Shaping a nanobody for the charged helices of an HPr domain

How does a protein take hold of a surface that is already comfortable in water? The site we are looking at, on an HPr domain-containing protein from Desulfosarcina, is helical and crowded with glutamate, arginine and lysine. Covering those side chains strips away some of their water, and a binder has to pay for that with hydrogen bonds, opposite charges and close packing.

Here is the target: MEIVQGEHHCPLPNPQPSGIKNDMKPAQTITLRIVNTLGLHARSAAQLAKVAGRAKGGVWIQKNGDRADATSLLDILTLACPQGTEITVSIDDEADLETLERMAELIRSGFGE

And here is the starting nanobody: QVQLQESGGGLVQPGGSLRLSCAASGFKIGPSIMSWVRQAPGEGREWVSRIFVLLDRTYYADSVKGRFTIARDNVKNTLYLLMDSLKSDDTAVYYCARENLSGWSDWDFDYWGQGTQVTVSS

Computed backbone of the complex, before any changes:
Amino acid sequence: MEIVQGEHHCPLPNPQPSGIKNDMKPAQTITLRIVNTLGLHARSAAQLAKVAGRAKGGVWIQKNGDRADATSLLDILTLACPQGTEITVSIDDEADLETLERMAELIRSGFGE
Amino acid sequence: QVQLQESGGGLVQPGGSLRLSCAASGFKIGPSIMSWVRQAPGEGREWVSRIFVLLDRTYYADSVKGRFTIARDNVKNTLYLLMDSLKSDDTAVYYCARENLSGWSDWDFDYWGQGTQVTVSS
Repeated sequence: MEIVQGEHHCPLPNPQPSGIKNDMKPAQTITLRIVNTLGLHARSAAQLAKVAGRAKGGVWIQKNGDRADATSLLDILTLACPQGTEITVSIDDEADLETLERMAELIRSGFGE
Repeated sequence: QVQLQESGGGLVQPGGSLRLSCAASGFKIGPSIMSWVRQAPGEGREWVSRIFVLLDRTYYADSVKGRFTIARDNVKNTLYLLMDSLKSDDTAVYYCARENLSGWSDWDFDYWGQGTQVTVSS
């Protein structure tokens, strides 16, 4: 990975590292429908787990009350999400919003399938 | 084959406006995450803006917020960067790029255009 060189290194205050957990509490969620023919199978589940791995906090997929760790390929596969399944993807840490959106884009694109 | 072709750059006075275009071929931008990245003379590349095309969700670098707008036309398969209130610091080659949807990092781009020059000077 390459970070844009001219964007930083001024002495800005770092975000405070603690003491504001409650303000970051709101789970961010998005509800999506699986659109690709094969659903969340080995390849698509692996892609999703890879994107979820960008997150700093917990990332979850839920189907009908069953919840899986989105960073775990095996947990995703156990959830069993064929085409047409409605799932809810959620993050524990608001700072992971872009990760949630990347997962949503991947799912809505059909995993390139 | 995947291709990205930027256009619309040029010479403009401070405070002026430009619209950059990026014509995509070999893939549909609709299921894509697309970005603009710029490189000023003698500098590293700086990420400028990102659009999650299916979600219609946009992000901007702090240096351009409120002045630049990323947009797209899915029918023409084209990405845009609308630049207003241009400053000399905006002088750079501007590239459009497609992000790897399943990438590990923010700089995981699988295709880049050749770039278009924007020069802001009086």

Every structure and every change in binding here is computed rather than measured, with each variant judged by how a prediction model rates its interface. Residues are numbered sequentially along each chain, without any antibody numbering scheme.

In the starting model, the nanobody's CDR2 lies along the target helix carrying E98, E101 and E105, with CDR1 alongside. CDR3 reaches the target's R102 and extends to its Q47, K50 and R54. Each mutation is made on the best design so far, the incumbent, and compared with it.

We begin in CDR3 with W104Y, which is expected to enhance affinity. The tryptophan rests against the target's K50. The tyrosine keeps that contact and also meets the target's G53 as the nanobody shifts. A smaller ring may settle more easily here, and this variant becomes the incumbent.

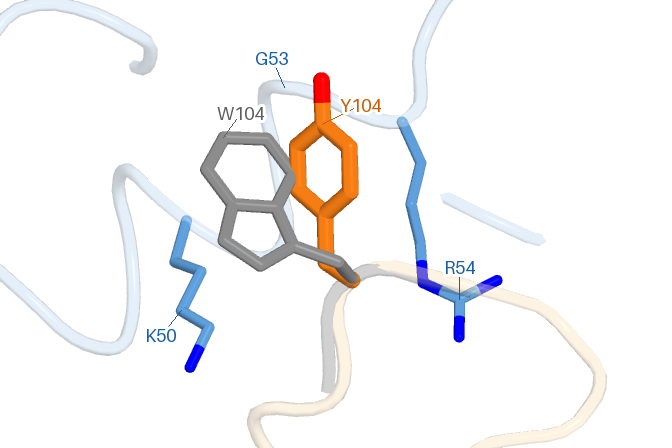
W104Y is shown near target K50, G53 and R54, with the old binder laid onto the new pose, the old side chain gray, the new one orange and target residues blue. Each close-up shows one of several predicted models, with close polar atoms joined by dashes; the text counts only contacts that most of the models share.

L101F, in the same loop, comes out far behind in the prediction. Leucine lies against the target's E105, but with phenylalanine the model cannot place the nanobody reliably. Perhaps a broad, rigid ring does not fit the space that leucine occupies.

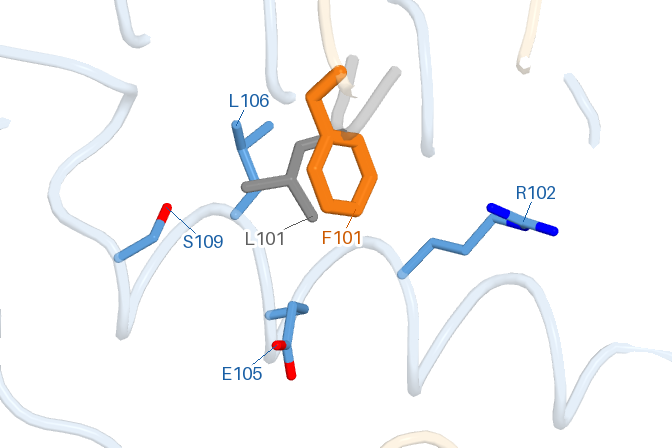
L101F is shown with target R102, E105, L106 and S109.

One residue along, S102G is predicted to diminish binding. Serine sits against the target's Q47, whereas glycine only grazes Q47, K50, V51 and L106 on the target. The pose moves, and the nanobody's D106 gains a salt bridge to the target's R102. Apparently that does not make up for thinner packing or a floppier loop.

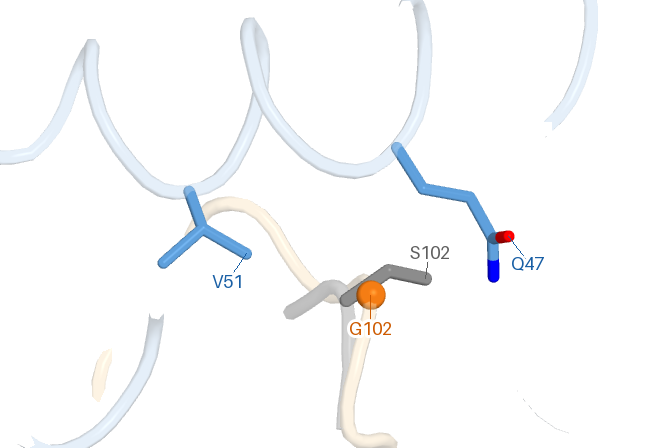
S102G appears beside target Q47 and V51, with the old binder laid onto the new pose.

With S105R, also in CDR3, the prediction is essentially unchanged. Both residues hydrogen bond to the target's R54 through the backbone, which may be why the side chain matters so little. The incumbent keeps its serine.

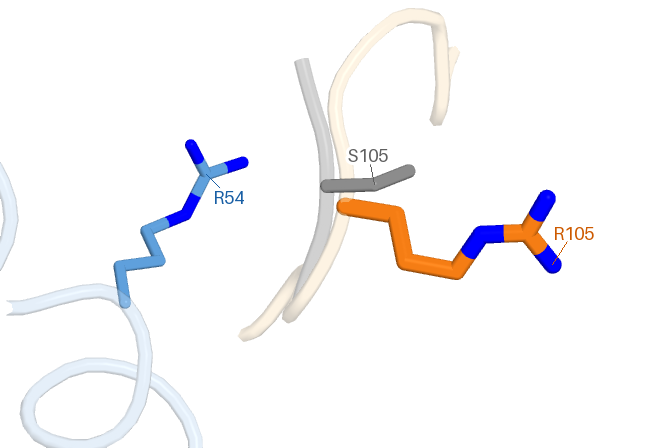
S105R is shown next to target R54.

S102P is inferior by the score. Proline keeps serine's contact with the target's Q47 and adds its L106. But the nanobody repositions: its Y104 trades the target's G53 for V51, and its S105 loses the backbone hydrogen bond to the target's R54. Since glycine and proline both fall behind, the loop may prefer serine's intermediate flexibility.

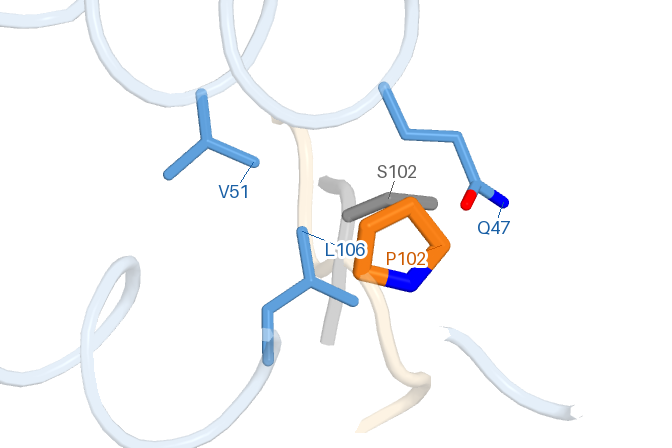
S102P is shown among target Q47, V51 and L106.

Over in CDR2, L55R is expected to reduce affinity sharply. Leucine nestles against the target's E101, A104, E105 and R108, while its backbone hydrogen bonds to that same E105. Arginine yields no dependable model of the complex. The nearby glutamates might seem inviting, but this spot probably suits a compact nonpolar group, and a positive charge would also have the target's R108 as a neighbour.

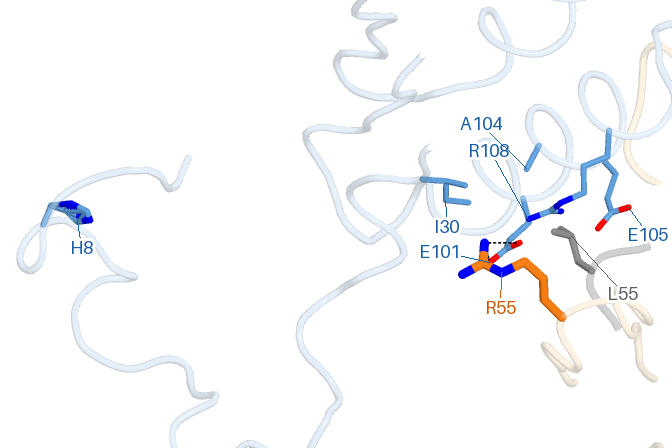
L55R is shown with target residues including E101, A104, E105 and R108.

The CDR1 mutation I33R is far inferior by the score. Isoleucine touches the target's E105, and once it is replaced, the binding mode becomes uncertain. A glutamate has methylene groups to pack against as well as a charge, and a long arginine may disrupt that packing without finding the geometry for a salt bridge.

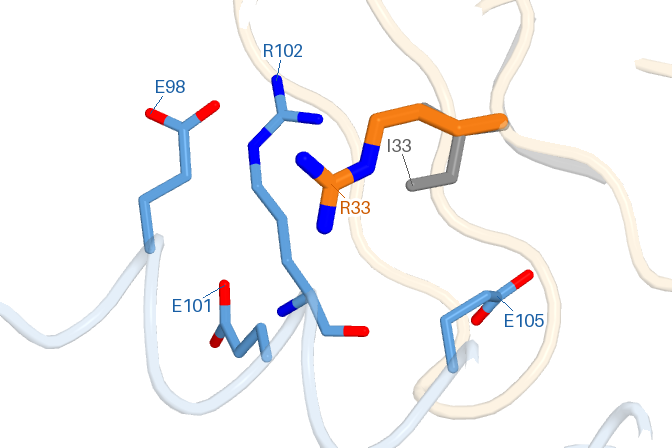
I33R is laid onto the earlier design's pose, near target E98, E101, R102 and E105.

Back in CDR3, G103Q is predicted to diminish binding greatly. The glycine backbone hydrogen bonds to the target's R54, and with glutamine no trustworthy arrangement emerges. There may be no room for a side chain, or the loop may need a bend that glycine makes most easily.

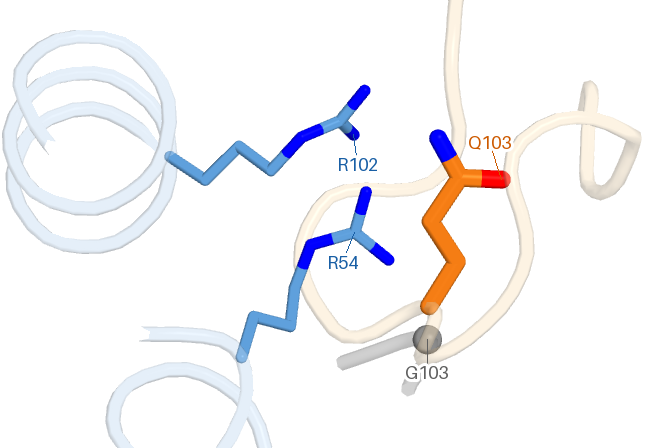
G103Q is shown with target R54 and R102.

Y104S comes out ahead in the prediction. Tyrosine contacts the target's K50 and G53, while serine, in an adjusted pose, keeps only K50. So touching G53 is evidently dispensable. From tryptophan to tyrosine to serine, the trend suggests that less bulk here lets the rest of the interface sit better. We carry S104 forward.

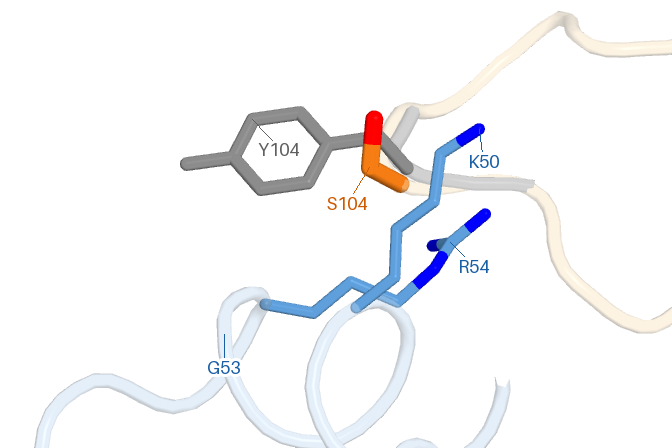
Y104S is shown beside target K50, G53 and R54.

For L54K, in CDR2, the expected result is a large reduction in affinity. Leucine lies across the target's E105, R108 and S109, with a backbone hydrogen bond to E105. Lysine retains only the R108 contact. As the pose changes, the nanobody's P31 leaves the target's S109, and its F52 packing and V53 backbone hydrogen bond with the target's E105 disappear. Its R57 picks up a contact with the target's P26. Repulsion between lysine and the target's R108 could be what unseats the loop.

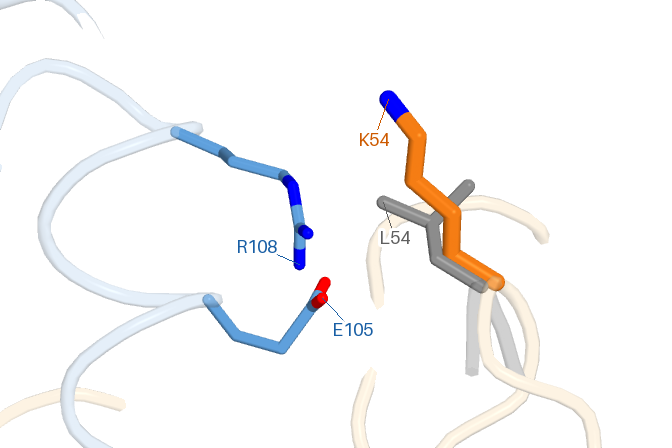
L54K appears with target E105 and R108, the old binder laid onto the new pose.

At the same position, L54I is predicted to boost binding. Isoleucine covers the target's E105, R108 and S109 just as leucine does, and preserves the backbone hydrogen bond. The contacts therefore don't explain the gain, though branching closer to the backbone might steady the loop. The incumbent now carries I54 and S104.

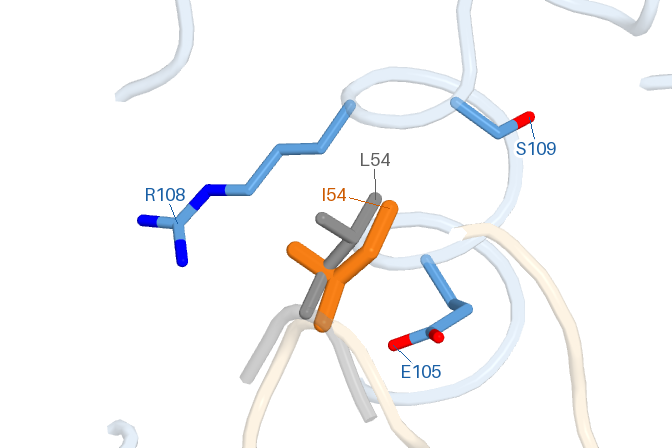
L54I is shown against target E105, R108 and S109.

S104F, in CDR3, comes out behind in the prediction. In the incumbent, serine merely brushes the target's K50 and R54. Phenylalanine presses against the target's K50 and G53, but the nanobody's L101 loses touch with the target's E105. Bulk here seems to buy local contact at a cost elsewhere, so serine stays.

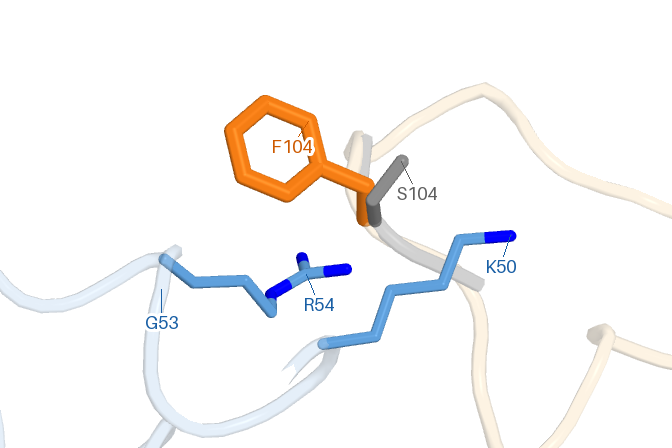
S104F appears near target K50, G53 and R54, with the old binder laid onto the new pose.

In CDR2, R57F is expected to reduce affinity substantially. Arginine both lies against the target's E101 and forms a salt bridge with it. Phenylalanine still touches that glutamate and, in a shifted pose, meets the target's H8, but it cannot pair with a charge. The missing salt bridge is the likely cost.

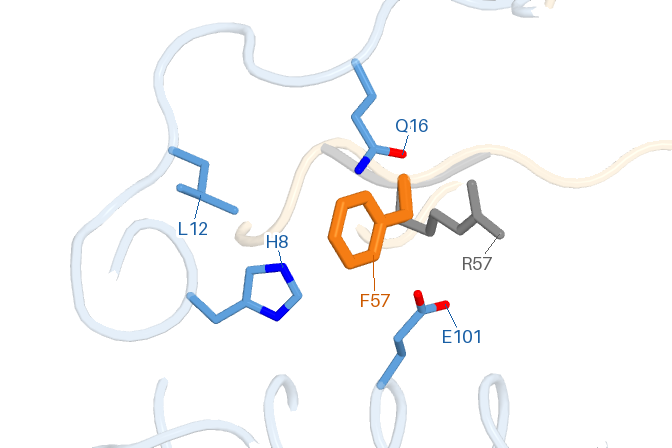
R57F appears with target H8, L12, Q16 and E101, the old binder laid onto the new pose.

Next door, D56G is inferior by the score. Neither aspartate nor glycine makes a consistent contact with the target, so the interface offers no direct explanation. Glycine might loosen the turn that positions the nanobody's L55 and R57.

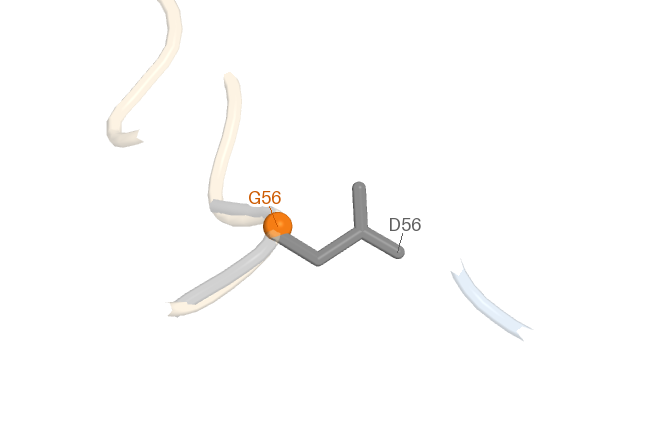
D56G is shown with the old binder laid onto the new pose and no target residue close enough to draw.

E99P, near the base of CDR3, is predicted to diminish binding severely. Glutamate forms a salt bridge with the target's R102, and the proline variant has no convincing placement on the target. Proline removes the charge and constrains the backbone, and either could be responsible.

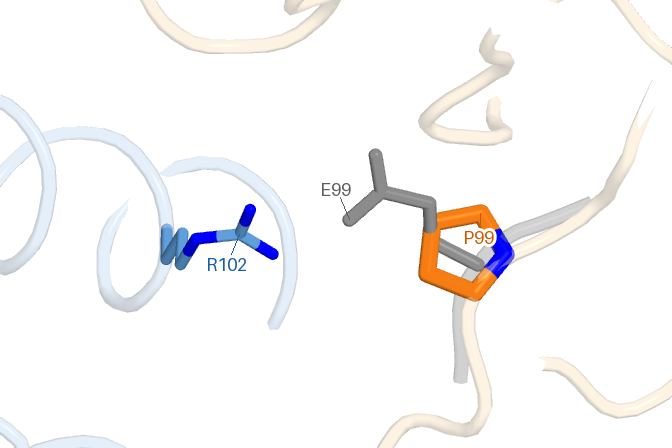
E99P is laid onto the earlier design's pose, beside target R102.

R57Y, in CDR2, falls far behind in the prediction. Tyrosine cannot reproduce arginine's salt bridge to the target's E101, and the model is unsure where the nanobody sits. Taken with phenylalanine, this suggests that a ring, even one with a hydroxyl, is a poor substitute for a flexible, positive side chain here.

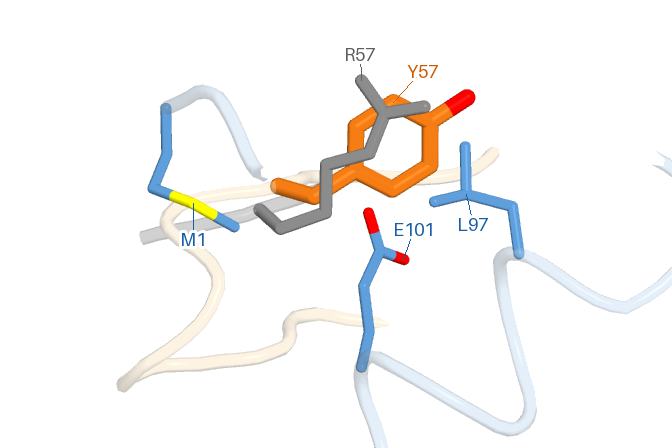
R57Y is laid onto the earlier design's pose, with target M1, L97 and E101.

The best design overall thus carries L54I/W104S, the serine having arrived by way of tyrosine. It comes out far ahead of the starting nanobody in the prediction, and its interface is modelled with confidence.

Its sequence is: QVQLQESGGGLVQPGGSLRLSCAASGFKIGPSIMSWVRQAPGEGREWVSRIFVILDRTYYADSVKGRFTIARDNVKNTLYLLMDSLKSDDTAVYYCARENLSGSSDWDFDYWGQGTQVTVSS

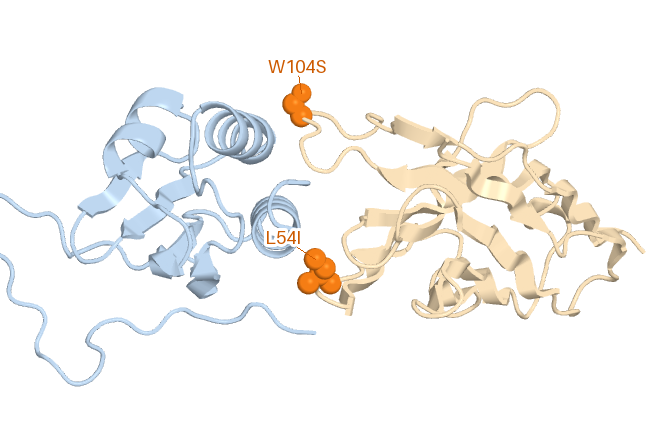
The whole final complex is shown with the target pale blue, the binder pale orange and the side chains changed by L54I/W104S as orange spheres.

So what does this target want from a binder? The predictions favor nonpolar packing around the target's E105, supplied by the nanobody's I33, F52, I54, L55 and L101, while the backbone of binder residues 53 to 55 hydrogen bonds to that glutamate. Around this centre, the favored design pairs charges: binder R50 with target E98, binder R57 with target E101, binder E99 with target R102, and binder D106 with target R54. The nanobody's P31 and Y59 add contacts, though their roles, like those of its R50, F52 and D106, are read from the model and untested by mutation.

In CDR3, the predictions favor small residues, with serine at 102 and 104 and glycine at 103, while 105 accepts serine or arginine. They argue against positive charges at binder positions 33, 54 and 55, aromatic rings at 57, 101 and 104, proline at 99 and 102, and glycine at 56 and 102. Charged as this surface is, the preferred binder meets its centre with snug nonpolar side chains and backbone hydrogen bonds, and keeps its salt bridges around them.